Q: How can a small protein cover a site where leucines, isoleucines and phenylalanines lie among charged side chains that need water or a partner? The target is the archaeal DNA-directed RNA polymerase subunit Rpo11, and the design is a 91-residue minibinder.

Target: MKIQVLNHDKNVLEFKMIGERHTLPQLLKTELLANSEVEFVSYKLEHPLDNDSSFILKTKKTDPKKVLIETCKDIIKDLDNFEAAVKSLK

Starting design: MSEELEEDFKEAVEALKKIADKAAKIKEELIKAADGDPEVAKLIESMFKNYDKVGDKLEEEGEDNEELAQALGRQFLRMLATAIEILEKKN

In silico complex, binder last:
Amino acid sequence: MKIQVLNHDKNVLEFKMIGERHTLPQLLKTELLANSEVEFVSYKLEHPLDNDSSFILKTKKTDPKKVLIETCKDIIKDLDNFEAAVKSLK
Amino acid sequence: MSEELEEDFKEAVEALKKIADKAAKIKEELIKAADGDPEVAKLIESMFKNYDKVGDKLEEEGEDNEELAQALGRQFLRMLATAIEILEKKN
Repeated sequence: MKIQVLNHDKNVLEFKMIGERHTLPQLLKTELLANSEVEFVSYKLEHPLDNDSSFILKTKKTDPKKVLIETCKDIIKDLDNFEAAVKSLK
Repeated sequence: MSEELEEDFKEAVEALKKIADKAAKIKEELIKAADGDPEVAKLIESMFKNYDKVGDKLEEEGEDNEELAQALGRQFLRMLATAIEILEKKN
């Protein structure tokens, strides 16, 4: 996966996730919508058959980069729990 | 420009890569765990394919189906939990 930052302003972050379709962007969108600092979040595939997604995050006051990082950390915790559960299936 | 931008976003990029890597590894390990039963392996693979197909449908409908989009927001994690339960029952 590769990340291309398309726009970073005071309260707006727009970036492209190369190699990601619906899984990662949908996880991000869902967790970000629960954050009161998020004013707008959306993603789209550039073309329906693309393996690339573009993502936009707009925040009220907080740097969108910081909000994104905190959200990613929460998702990583969830995935760590699932990874441990899968490993116990031996 | 790209060097300065890359350093400013280094932590965010690493976090995003980590999510993608963990999700892919969990899927791979689930399919591997089901390798002894082709029917279960096929079921798990179709769960992942169906999730992607639902994503395409939601994108086509846009904001008109916001309630469904929210309900499916944690669907990936729910799908992982279901796959683990299926494999636990087989053991």

A: It has to match both shape and polarity, here using three helices. All the structures and binding outcomes that follow are computed predictions rather than measurements.

Q: Will the target be bound less tightly after the binder substitution D52→E?

A: No, about equally tightly in the prediction, so the starting design remains the running best. On helix 2, the longer glutamate preserves the salt bridge to target R21 and adds contact with target H22, to no evident benefit.

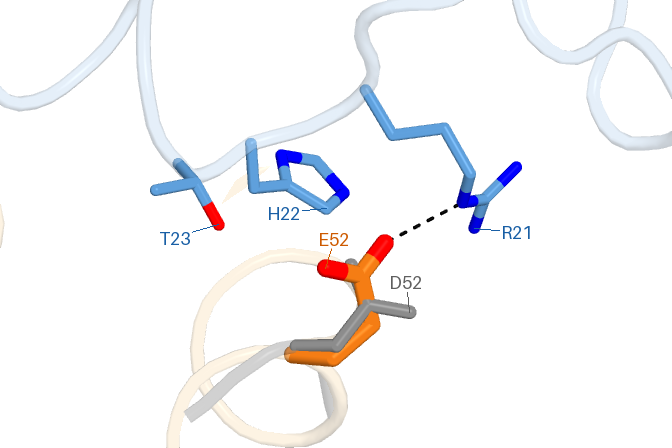
D52→E beside target R21, H22 and T23, with the old side chain gray, the new one orange and target residues blue. The close-ups each come from a single predicted structure, whose polar contacts are dashed; the text goes by what most predictions agree on, which may be fewer bonds.

Q: Does the L77→Y variant bind less or more avidly than the running best?

A: More avidly, as modelled, and Y77 is carried forward. This helix 3 position still lies against target L27, D78 and F82, but now also hydrogen-bonds to D78. A ring tipped with a hydroxyl plausibly suits this partly greasy, partly acidic patch.

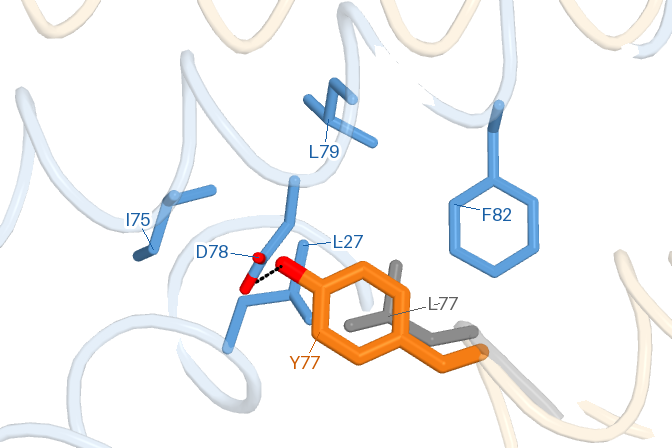
L77→Y with target L27, I75, D78, L79 and F82.

Q: Do K18→R and E63→G reduce the binder's hold?

A: No, the predicted hold is about the same, and neither is kept. On helix 1, arginine rests on target I76 as lysine does. The loop glycine gives up a hydrogen bond to target S42, while helix 3 picks up contacts nearby.

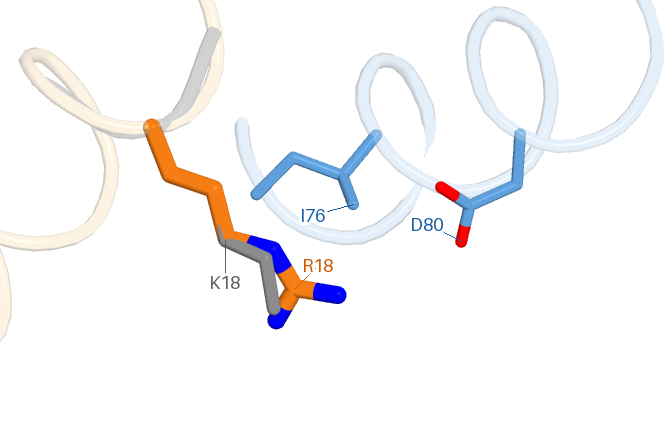
K18→R with target I76 and D80.

Q: Would you keep or drop a variant with D8→P and A81→E?

A: Either way, since computed binding hardly shifts; the running best stays. Proline loses helix 1's contact at that position with target K65, while glutamate on helix 3 reaches target F82, which alanine only grazes.

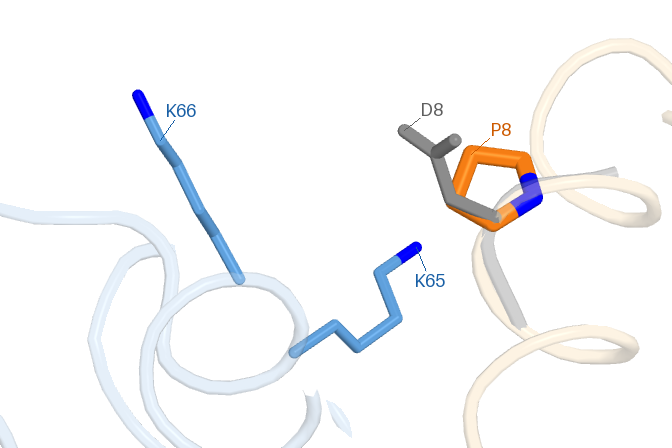
D8→P with target K65 and K66.

Q: With F9→L and Y77→L, is the binder stronger or weaker?

A: Weaker, by prediction. Binder L9 adds contacts with target H8 and L13, but binder L77 loses touch with target D78. Undoing the earlier tyrosine gain is the likely cause, though this step changes both positions.

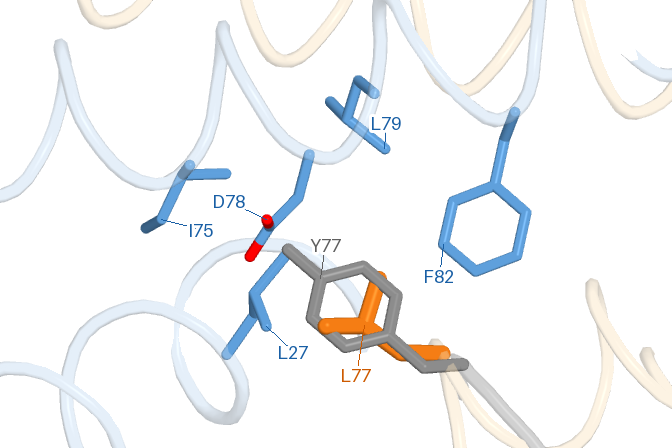
Y77→L with target L27, I75, D78, L79 and F82.

Q: Do D52→L, Y77→F and L87→A make the binder stickier?

A: No, it is predicted to be less sticky. Leucine cannot form the salt bridge to target R21, phenylalanine lacks the hydroxyl for target D78, and alanine scarcely reaches target L89. Any of these losses could contribute.

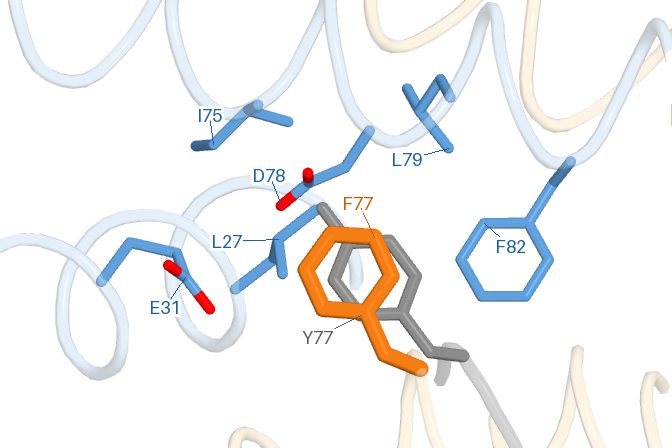
Y77→F with target L27, E31, I75, D78, L79 and F82.

Q: Will the target be held less tightly after F9→M?

A: No, the modelled grip is comparable, so F9 stays. Methionine keeps the contacts with target V5 and K65 and adds target H8 and L13. Touching more residues need not mean a better fit.

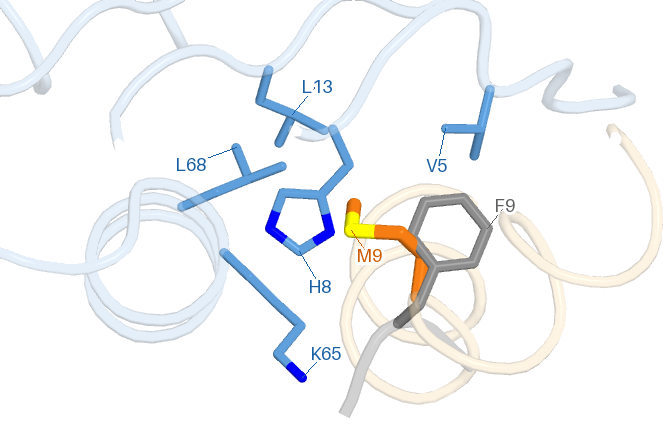
F9→M with target V5, H8, L13, K65 and L68.

Q: Is binding less or more avid with K17→S and E63→K?

A: About equally avid, as computed, and neither is adopted. Serine trades packing against target M1 for a hydrogen bond to its backbone. The loop lysine loses the bond to target S42, which again looks dispensable.

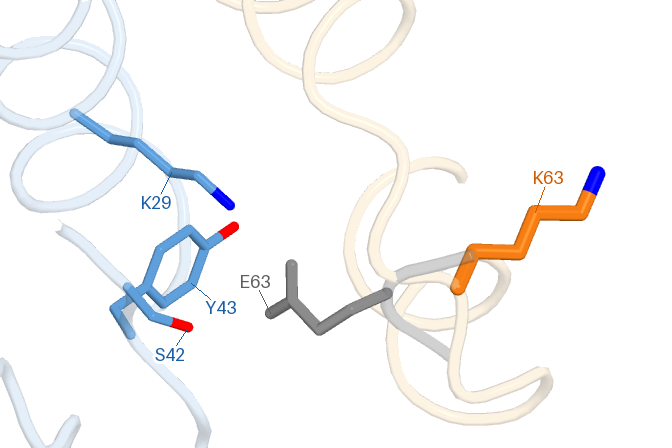
E63→K with target K29, S42 and Y43.

Q: Do K17→R, I19→R and L30→F loosen the hold?

A: Yes, the predicted hold is greatly reduced. The variant cannot be placed reliably, so its contacts are unknown. In the running best, these helix 1 positions meet target M1, a hydrophobic cluster and target V86, respectively. I19 sits among target L24, C72, I75, I76 and L79, and burying a charge there is a plausible cause, though not an isolated one.

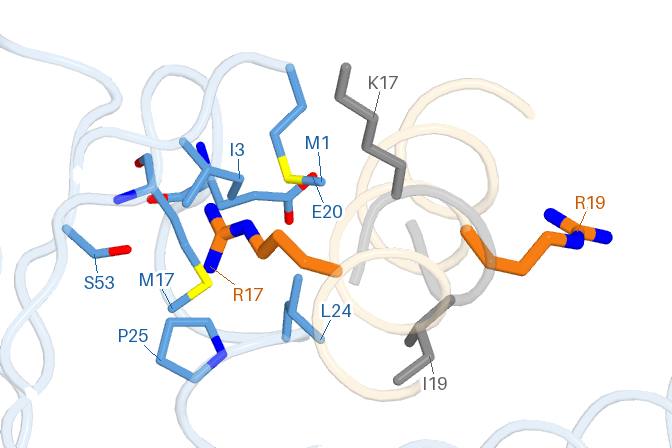
I19→R and K17→R, laid onto the earlier design's pose, with target M1, I3, M17, E20, L24, P25 and S53.

Q: Would you keep or drop G55→L with E59→Q?

A: Keep them; predicted binding improves, making this the running best. On helix 2, glycine's backbone hydrogen bond to target H22 gives way to leucine packing against target H22 and Q26. Glutamine retains the bond to the backbone of target L45 and leans on target K44. This step alone cannot divide the credit.

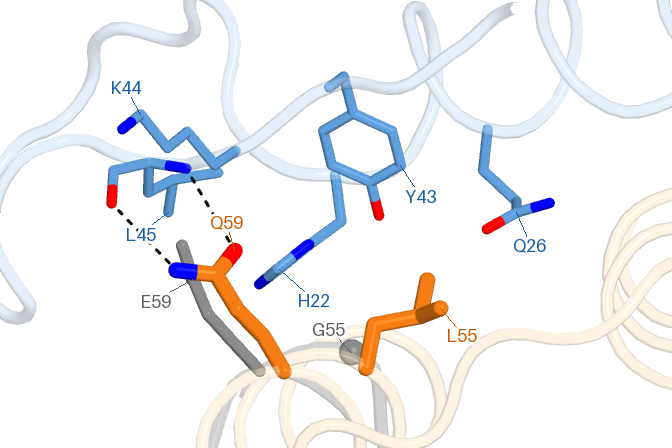
E59→Q and G55→L with target H22, Q26, Y43, K44 and L45.

Q: Would L55→A then give a stronger or weaker binder?

A: A weaker one is expected, so L55 stays. Alanine still touches target H22 but falls short of target Q26. Since binder Q59 is unchanged, leucine's reach appears useful in its own right.

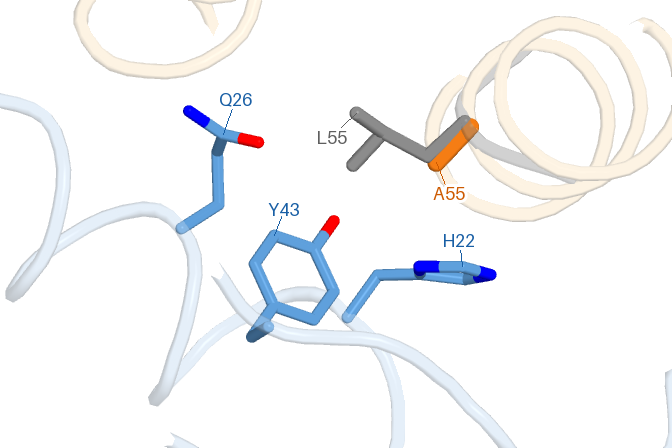
L55→A with target H22, Q26 and Y43.

Q: Does F76→Q make the binder stickier?

A: No, less sticky in the prediction. The ring on helix 3 covers target T23 and L27. Glutamine keeps the first contact and adds a hydrogen bond to its backbone, but loses the second. The polar bond apparently cannot replace the nonpolar cover.

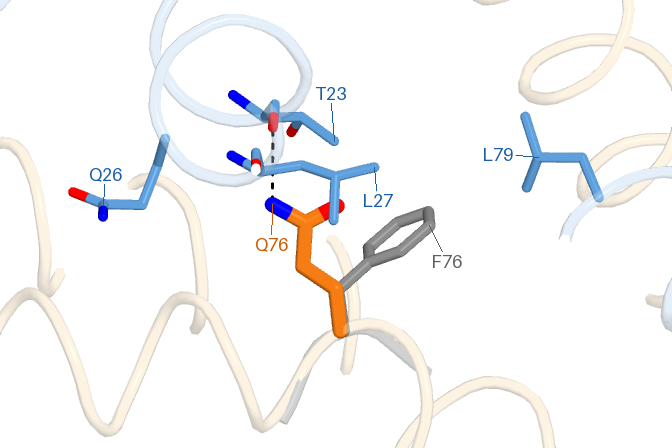
F76→Q with target T23, Q26, L27 and L79.

Q: Is the target bound less tightly after I26→L and N91→H?

A: No, about as tightly, as modelled, and the running best is unchanged. On helix 1, leucine keeps target L79, F82 and E83 as neighbours and adds target V86. Histidine at the binder's end loses a hydrogen bond to the backbone of target L89.

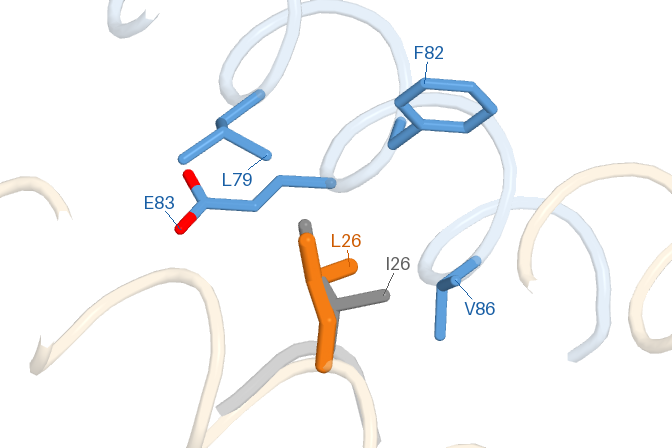
I26→L with target L79, F82, E83 and V86.

Q: Does a variant with L30→F, L80→F and L87→A bind less or more avidly?

A: Far less avidly, by prediction. Binder F30 still meets target V86, binder F80 touches target L79 as well as F82, and binder A87 nearly loses target L89. The rings may crowd the interface, but the contacts do not explain so large a drop.

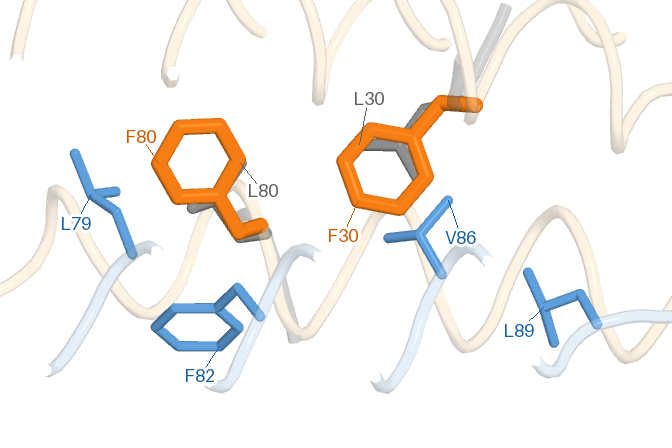
L30→F and L80→F with target L79, F82, V86 and L89.

Q: Does D52→Q reduce the hold?

A: Yes, the computed hold is reduced. A hydrogen bond to target T23 replaces the salt bridge to target R21, and helix 2 also loses backbone hydrogen bonds involving target H22 and L45. Since the similarly sized glutamate is tolerated, the negative charge seems to be what matters.

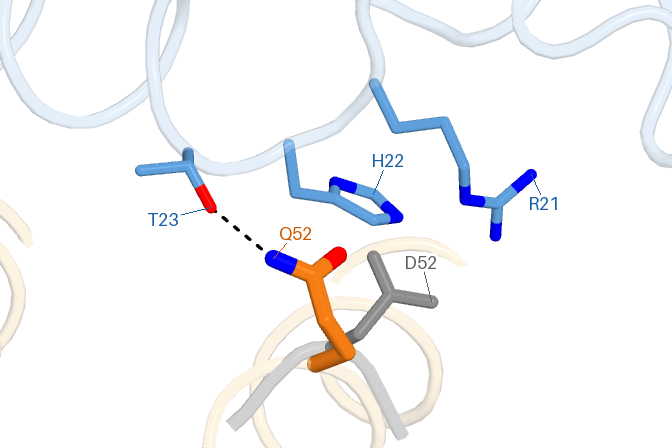
D52→Q with target R21, H22 and T23.

Q: Would you keep or drop L16→M, Y51→W and L72→M?

A: Keep them; modelled binding improves. Binder M16 retains target I3, F15 and L28 and exchanges target C72 for L24 and L68. Binder W51 lies against target H22, T23 and Q26, where tyrosine only brushes the latter two. Binder M72 meets target Q26 as leucine does. A flexible chain and a broader ring may fill space better, but no single substitution can be credited.

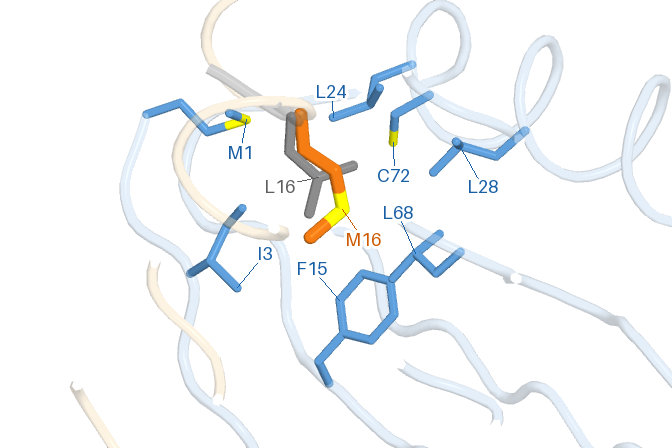
L16→M with target M1, I3, F15, L24, L28, L68 and C72.

Q: Which design is best overall?

A: The one carrying L16→M, Y51→W, G55→L, E59→Q, L72→M and L77→Y. It is predicted to bind far better than the start, with a confidently modelled interface.

Final design: MSEELEEDFKEAVEAMKKIADKAAKIKEELIKAADGDPEVAKLIESMFKNWDKVLDKLQEEGEDNEELAQAMGRQFYRMLATAIEILEKKN

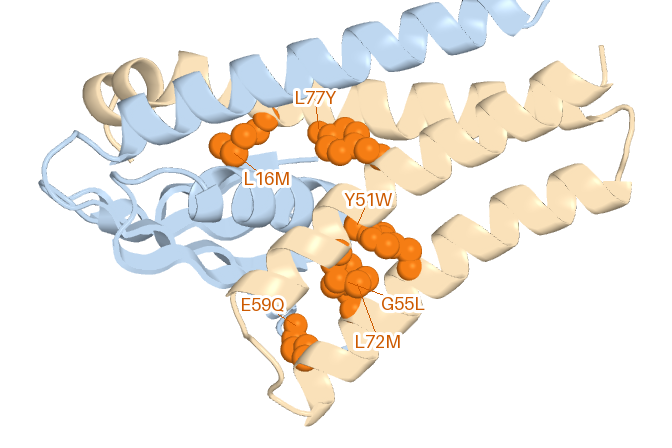
The whole final complex, with the target pale blue, the binder pale orange and side chains that differ from the start as orange spheres.

Q: What does this target want from a binder?

A: The predictions favor nonpolar side chains at binder positions 16 and 19, facing the hydrophobic surface around target L24. On helix 2, they favor an acid at 52 for target R21 and leucine at 55 across target H22 and Q26. On helix 3, they favor phenylalanine at 76 and tyrosine at 77 over target L27, although the tyrosine's hydrogen bond to target D78 is absent from the final model. Binder M16, W51, Q59 and M72 are supported only in combination.

They disfavor neutralizing binder position 52, shrinking 55, making 76 polar or returning 77 to leucine. Arginine at 17 or 19, phenylalanine at 30 or 80 and alanine at 87 call for caution, though each appears only alongside other substitutions.